User: How does a nanobody grip a helical surface where greasy side chains and small glycines lie among charged residues? My target is a DUF2383 domain-containing protein from Alphaproteobacteria.

Target: MNQLMLSEEEGAFRALGVACQSASHYYEAAANVTEDEWQAFARKRAAAYADAARKIAELLKRDDVLPGSPDADMEWLKQIALRAQAAISGDEAGTLLKSFARTERKIWDGLGDLGQAGMPPPHEDVAGDLAKLAMDGFRWLGKEKQALLDRSG

Starting nanobody: EVQLVESGGRLVRTGGSLRLSCAASGFTFSSYNMGWFRQAPGKEREVVAAIFSRIGFTWHADFVKGRFTISRDNAKNTVYLQMNSLKPEDTAVYYCAATGNGFKIWFREMDYWGQGTQVTVSS

Folding the sequences together gives this model.
């Protein structure tokens, strides 16, 4: 509704909220089809991105900006594809690593777009917390990638 | 043609300060993400600090938080690491590294690496 009239910074912040919602939904689906440390990671990420999305939506509402939402058909297709990949993958850890890293990369790219636009202090604090969250996720995935390389080497 | 040249590494006493510099050439410096890594004898190379061009954020490892500060000067194509309150555990070869894709810092998949500069912290 107001998206066509949003400032560049408001648009980038709203899009980041959508990315957080999408990441949360993805990790919920991933948690349903994984186990052990991958399941624990996915559950933690799902909860964290849901919380980030809620905080972003609250700030958008205070600014009289309607929060966006992910494309429902695309989210449904992502859940189906993840279940199919989990069912037929012979390299589960490698597949999960690539998929989780792609999910975190979308958040990272959204933060990059926001950094170009700039933000006032309350939005900046949420973006900063989200940047730390994404960095921690990439650090965990980097350690898992190294563990996979060590096992195959 | 791409070059990253570290300088400023030397012997310092515990509690001392040191500033490392990394002069960059051969690429569009302002659009690249920069990182400082270190490698102590017998240990794996580890990321110490990073500065990300697009998101405007810096990151510092917990083991140096509050003591080390990464910064950059785009006019001089230079990235710095200010190192305060140095400890013997900080003794290592310090490497400057660059990548166009900031998330790759966490996978140690940097596009370019410097040759390193030795930092030695004595008791």
């Amino acid at each position: 509704m107001n998206q066509l009239m949003l400032s560049e910074e408001e648009g980038a912040f709203r899009a980041l909220g959508v990315a957080c919602q999408s990441a949360s939904h993805y990790y919920e689906a991933a948690a349903n089809v994984t186990e052990d440390e991958w399941q624990a990671f996915a559950r933690k990420r799902a909860a964290a991105y849901a919380d980030a999305a809620r905080k972003i939506a609250e700030l958008l509402k205070r600014d009289d900006v309607l929060p966006g939402s992910p494309d429902a058909d695309m989210e449904w297709l992502k859940q189906i594809a993840l279940r199919a990949q989990a069912a037929i993958s012979g390299d589960e850890a490698g597949t999960l690593l690539k998929s989780f890293a792609r999910t975190e990369r979308k958040i990272w790219d959204g933060l990059g777009d926001l950094g170009q636009a700039g933000m006032p202090p309350p939005h900046e604090d949420v973006a900063g917390d989200l940047a730390k969250l994404a960095m921690d996720g990439f650090r965990w995935l980097g350690k898992e990638k190294q563990a996979l390389l060590d096992r195959s080497g | 043609e791409v070059q990253l040249v570290e300088s400023g590494g030397r012997l310092v006493r515990t509690g001392g300060s040191l500033r490392l510099s990394c002069a960059a050439s051969g690429f569009t410096f302002s659009s690249y993400n920069m990182g400082w890594f270190r490698q102590a004898p017998g240990k794996e190379r580890e990321v110490v600090a990073a500065i990300f061009s697009r998101i405007g954020f810096t990151w510092h490892a917990d083991f140096v938080k509050g003591r080390f500060t990464i910064s950059r000067d785009n006019a001089k194509n230079t990235v710095y690491l200010q190192m305060n309150s140095l400890k013997p555990e900080d003794t290592a070869v310090y490497y400057c590294a660059a990548t166009g894709n900031g998330f790759k810092i966490w996978f140690r998949e940097m596009d370019y690496w410097g040759q390193g500069t030795q930092v030695t912290v004595s008791s």

Model: It has to cover the nonpolar surface while accommodating the charges. Binding is judged here from predicted structures, so neither structures nor outcomes are measured. Numbering is sequential along each chain and follows no antibody scheme.

In the binder's CDR2 loop, Phe52, Arg54, Ile55, Phe57 and Trp59 cover a stretch from target Trp108 to Arg139. In CDR3, Phe103, Trp106 and Phe107 surround target Phe138, while Glu109 forms a salt bridge with target Lys145. Each round is compared with the parent sequence, meaning the best design so far.

User: Is the F103W variant a stronger or a weaker binder than the starting design?

Model: Much stronger, by prediction. Binder Phe103 rests against target Arg105 and Phe138, and the larger tryptophan keeps those contacts while reaching target Trp108, probably filling the space more completely. Elsewhere, binder Trp106 gains contact with target Trp108, and binder Arg108 with target Gln146. F103W joins the parent sequence.

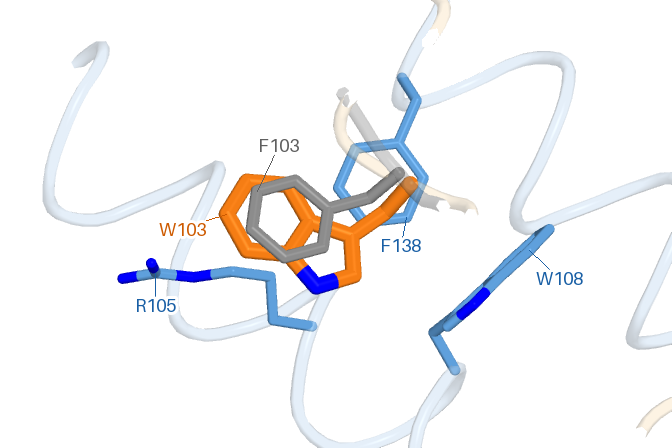
F103W, with the old side chain in gray, the new one in orange, and target Arg105, Trp108 and Phe138 in blue. Only one of the repeated predictions is pictured each time, with dashes for its possible hydrogen bonds; the text goes by what most predictions agree on, which may be fewer bonds.

User: Does R108G push affinity up or down?

Model: Down, as modelled. Binder Arg108, in CDR3, lies against target Gln146 and hydrogen-bonds to it, whereas glycine makes no lasting contact. That loss may explain the cost, at least in this sequence background. The parent sequence stays.

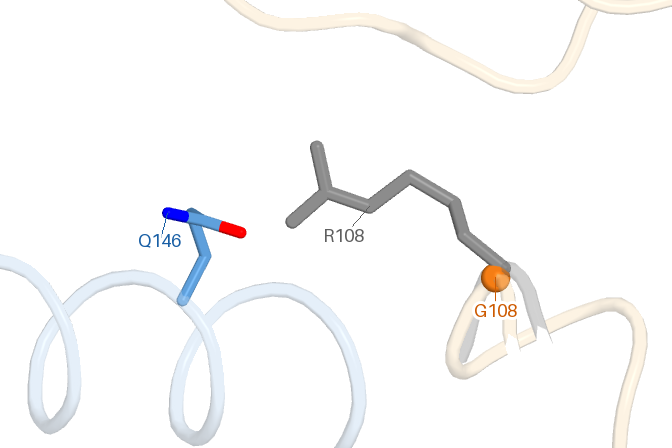
R108G beside target Gln146.

User: Can the R54E variant out-bind the parent sequence?

Model: No, it is predicted to fall far short. In the parent sequence, binder Arg54 touches target Gly112, forms a salt bridge with Asp113 and hydrogen-bonds to Gln116. The variant has no reliable bound arrangement, so its contacts are unknown, but repulsion between glutamate and target Asp113 is a plausible cause.

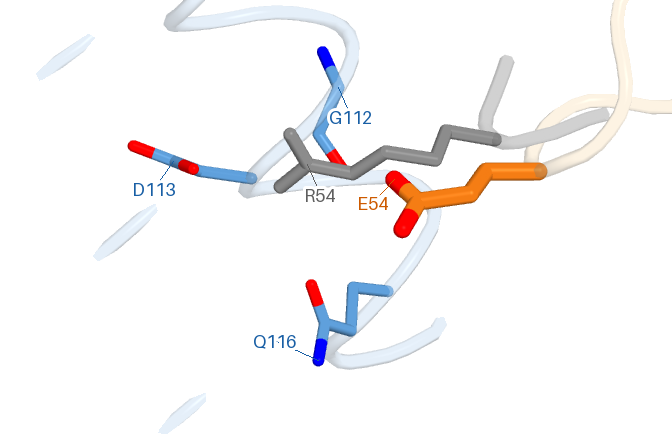
R54E laid onto the parent sequence's pose, with target Gly112, Asp113 and Gln116.

User: What is the verdict on F57L: a help, a hindrance or neither?

Model: Neither, really, as predicted binding is about the same. Binder Phe57 lies over target Gly128, Ala131 and Met135, while leucine retains only Met135. A smaller hydrophobic side chain seems adequate at this CDR2 position, but with no clear gain, Phe57 stays.

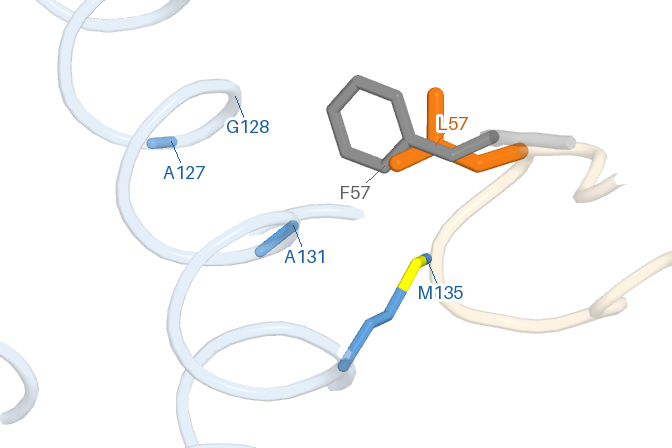
F57L with target Ala127, Gly128, Ala131 and Met135.

User: Is the binder improved by F52I together with R54S?

Model: It appears not, since computed binding worsens greatly. Binder Phe52 normally sits against target Trp108 and Met135, and Arg54 reaches target Gly112, Asp113 and Gln116. The variant cannot be placed on the target with any certainty. Losing the flat ring or the long polar side chain could each matter, and this round cannot separate them.

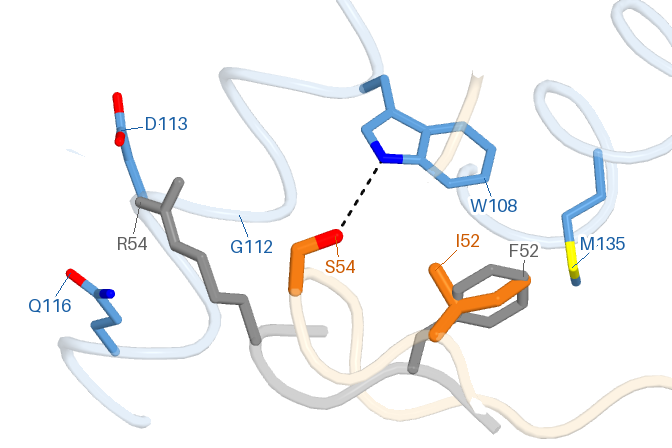
F52I and R54S with target Trp108, Gly112, Asp113, Gln116 and Met135.

User: Would you keep the I55Y variant or drop it?

Model: Drop it, because predicted binding suffers. Binder Ile55 nestles against target Trp108 and Leu111. Tyrosine keeps Leu111 but trades Trp108 for target Glu124, Ala127, Gly128 and Ala131. The binder also loses the Arg54 salt bridge, the Trp106 contact with target Trp108, and the Arg108 packing against target Gln146. The bulkier ring may shift the binder, making new contacts at the expense of better ones.

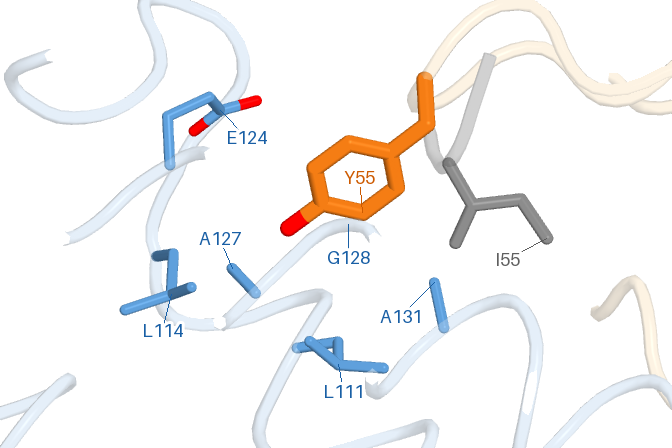
I55Y, with the old binder laid onto the new pose, near target Leu111, Glu124, Ala127, Gly128 and Ala131.

User: Do F52Y and W106V together make a stronger binder or a weaker one?

Model: A far weaker one, the prediction says. Binder Phe52 and Trp106 both touch target Trp108 and Met135, and Trp106 also meets target Phe138 and Arg139. No dependable complex emerges for the variant. Tyrosine adds a hydroxyl in greasy surroundings and valine removes a broad ring, so either or both could be responsible.

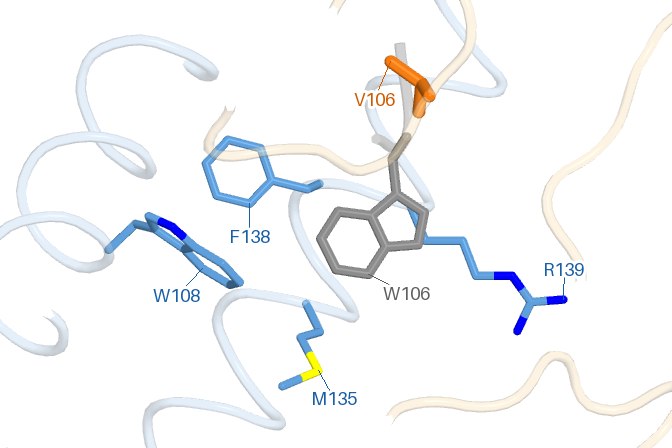
W106V laid onto the parent sequence's pose, with target Trp108, Met135, Phe138 and Arg139.

User: Which way does E109T move affinity?

Model: Sharply down, as computed. Binder Glu109 pairs with target Lys145, whereas the short, uncharged threonine only grazes it. This suggests that the salt bridge contributes a good deal, even in a largely hydrophobic interface.

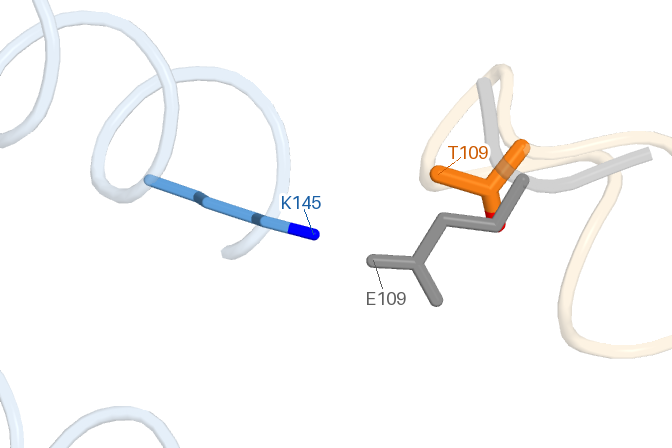
E109T beside target Lys145.

User: Can W106A beat the parent sequence?

Model: No, its expected binding is far weaker. Binder Trp106 spans target Trp108, Met135, Phe138 and Arg139, and with alanine there is no convincing docked position. A lone methyl group presumably leaves too much of this patch uncovered. The parent sequence still carries only F103W.

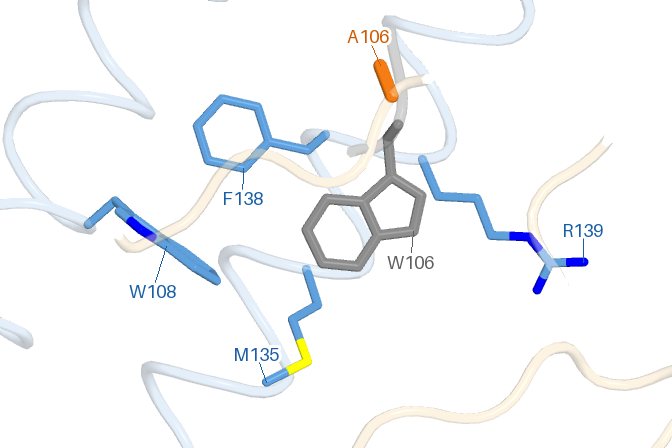
W106A laid onto the parent sequence's pose, with target Trp108, Met135, Phe138 and Arg139.

User: Is W106F a help, a hindrance or neither?

Model: A help, by prediction. Phenylalanine keeps the contacts with target Met135, Phe138 and Arg139 but gives up target Trp108, and binder Phe57 loses touch with target Met135. The contacts alone do not explain the gain, though a smaller ring may settle more comfortably here. W106F is carried forward.

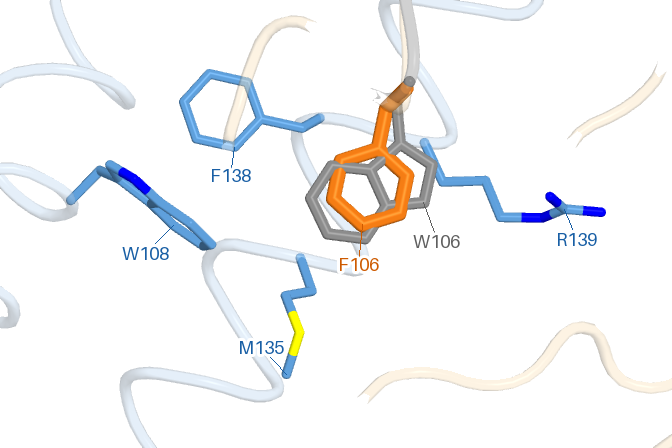
W106F with target Trp108, Met135, Phe138 and Arg139.

User: Does combining F57T with F106Y improve the binder?

Model: Apparently not, as modelled binding becomes much worse. Binder Phe57 covers target Gly128 and Ala131, and Phe106 meets target Met135, Phe138 and Arg139. The variant's placement is too uncertain to read contacts from. Threonine offers less nonpolar surface, and tyrosine's hydroxyl may be costly to bury, but neither substitution is tested alone.

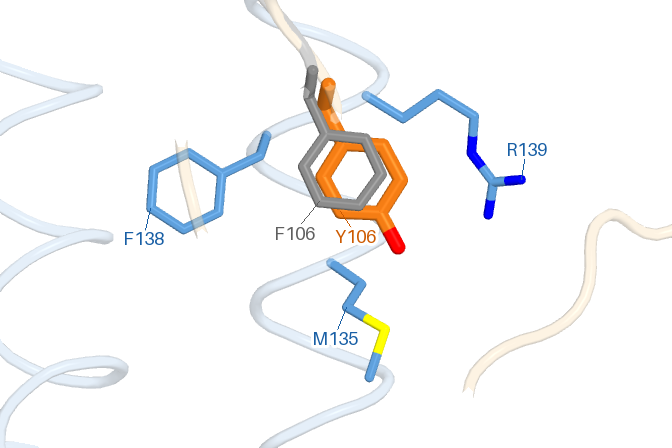
F106Y with target Met135, Phe138 and Arg139.

User: Should F107I be kept or dropped?

Model: Dropped, since predicted binding suffers badly. Binder Phe107 lies across target Phe138, Leu141, Gly142 and Lys145, while the isoleucine variant finds no trustworthy fit. Glycine leaves a shallow hollow on a helix, and a flat ring probably covers it better than a shorter, branched side chain.

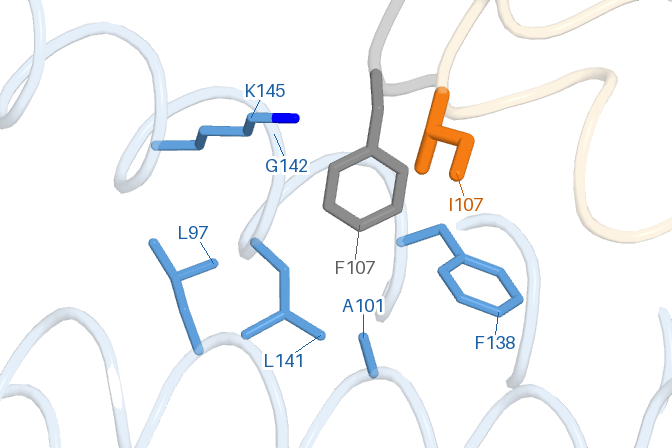
F107I with target Leu97, Ala101, Phe138, Leu141, Gly142 and Lys145.

User: Which describes R54Q with R108G: stronger than the parent sequence, or weaker?

Model: Stronger, as modelled. Binder Arg54 touches target Gly112 and pairs with Asp113, whereas Gln54 hydrogen-bonds to target Trp108. Binder Ile55 also gains contact with target Met135, while Gly108 gives up the arginine's hold on target Gln146. Because R108G alone is unfavorable in an earlier background, glutamine is the likelier source of the gain, but no variant isolates it. Both substitutions enter the parent sequence.

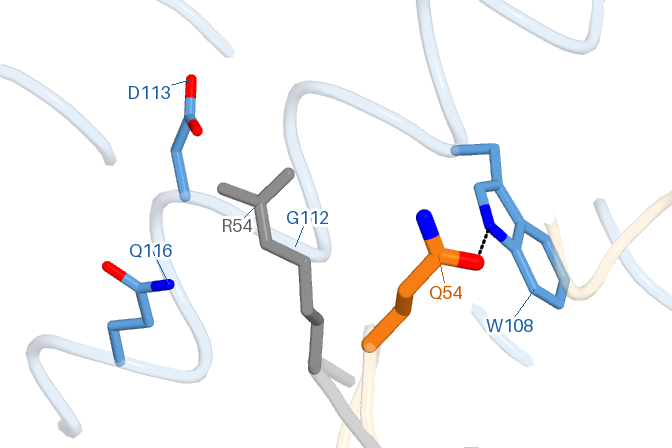
R54Q with target Trp108, Gly112, Asp113 and Gln116.

User: Does F106E raise affinity or lower it?

Model: It lowers predicted affinity steeply. Binder Phe106 sits among target Met135, Phe138 and Arg139, and the glutamate variant yields no well-defined complex. Although the arginine offers an opposite charge, that probably cannot repay losing the ring and putting a carboxylate against nonpolar side chains.

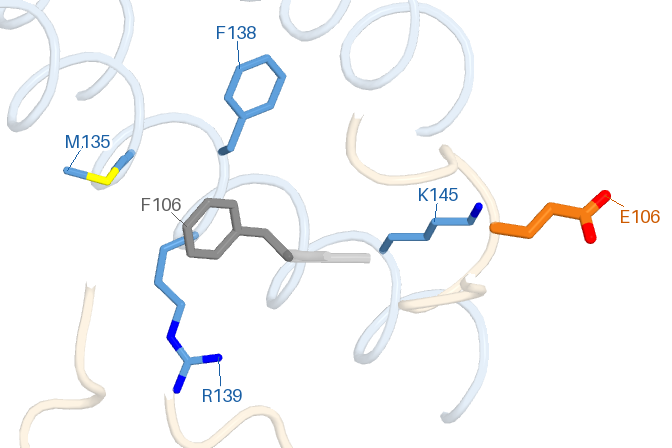
F106E laid onto the parent sequence's pose, with target Met135, Phe138, Arg139 and Lys145.

User: Can the F106M variant out-bind the parent sequence?

Model: No, it is computed to fall well short. Methionine touches target Met135, Phe138 and Arg139, as phenylalanine does. Binder Trp59 gains a hydrogen bond to target Asp136, but Gln54 loses its bond to target Trp108, and Ile55 parts from target Met135. A flexible chain may position the binder less well than a rigid ring, even with the same neighbors.

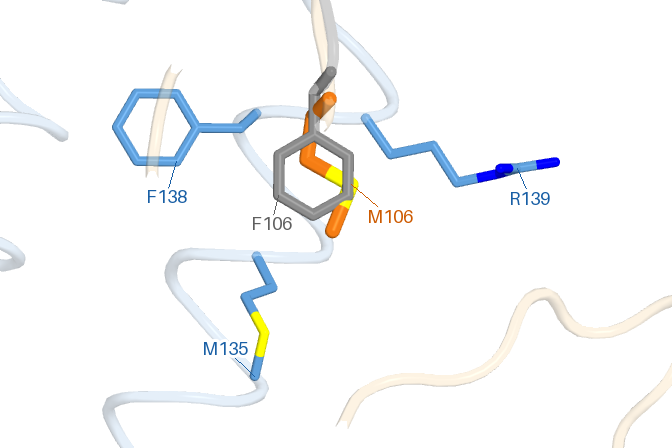
F106M with target Met135, Phe138 and Arg139.

User: What about Q54L: help, hindrance or neither?

Model: A large hindrance to predicted binding. Binder Gln54 hydrogen-bonds to target Trp108, which a leucine side chain cannot do. Leucine merely brushes target Gln116, and binder Ile55 again loses target Met135. The two side chains are similar in size, so the polar amide seems to be what matters. Gln54 stays.

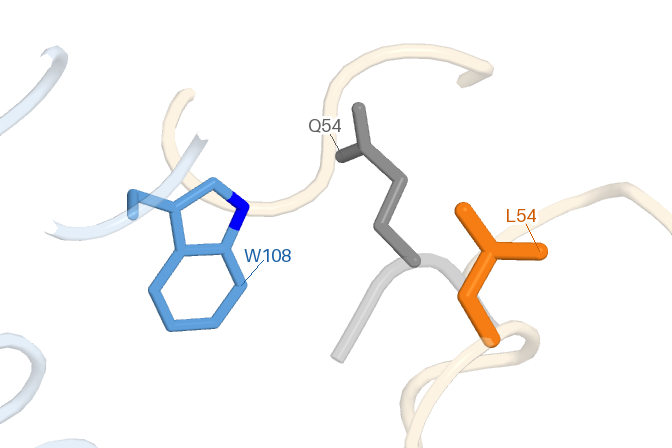
Q54L beside target Trp108.

User: Which design ranks highest overall, and what does this target want from a binder?

Model: The design carrying R54Q, F103W, W106F and R108G ranks highest. It is predicted to bind far better than the start, with a well-defined interface.

Final nanobody: EVQLVESGGRLVRTGGSLRLSCAASGFTFSSYNMGWFRQAPGKEREVVAAIFSQIGFTWHADFVKGRFTISRDNAKNTVYLQMNSLKPEDTAVYYCAATGNGWKIFFGEMDYWGQGTQVTVSS

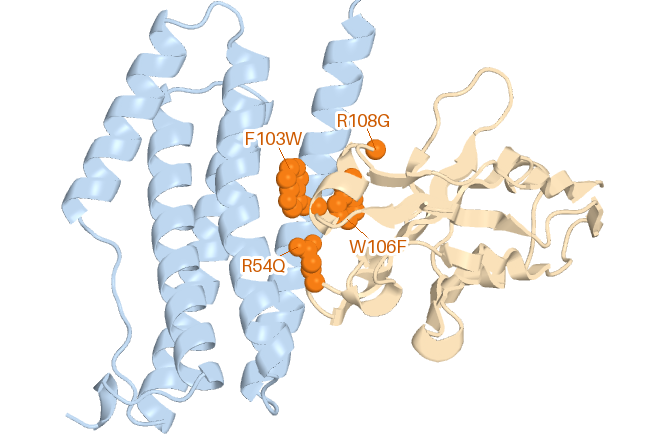
The whole final complex, with the target in pale blue, the binder in pale orange, and side chains that differ from the start as orange spheres.

The predictions favor an aromatic CDR3 cluster around target Phe138, with tryptophan at binder position 103 and phenylalanine at 106 and 107. Ring size depends on the position, since the larger ring does better at 103 and the smaller at 106. Beside this cluster, they favor binder Glu109 paired with target Lys145.

In CDR2, the favored design keeps Phe52 and Ile55 against target Trp108 and Met135, while position 57 tolerates either phenylalanine or leucine. Binder Trp59 covers target Met135 and Arg139 but is never varied. Position 54 appears to need a polar side chain with a suitable partner, and glutamine ranks best there when accompanied by Gly108.

On the binder, the predictions argue against glutamate or leucine at 54, tyrosine at 55, alanine, glutamate or methionine at 106, isoleucine at 107, and threonine in place of the charge at 109.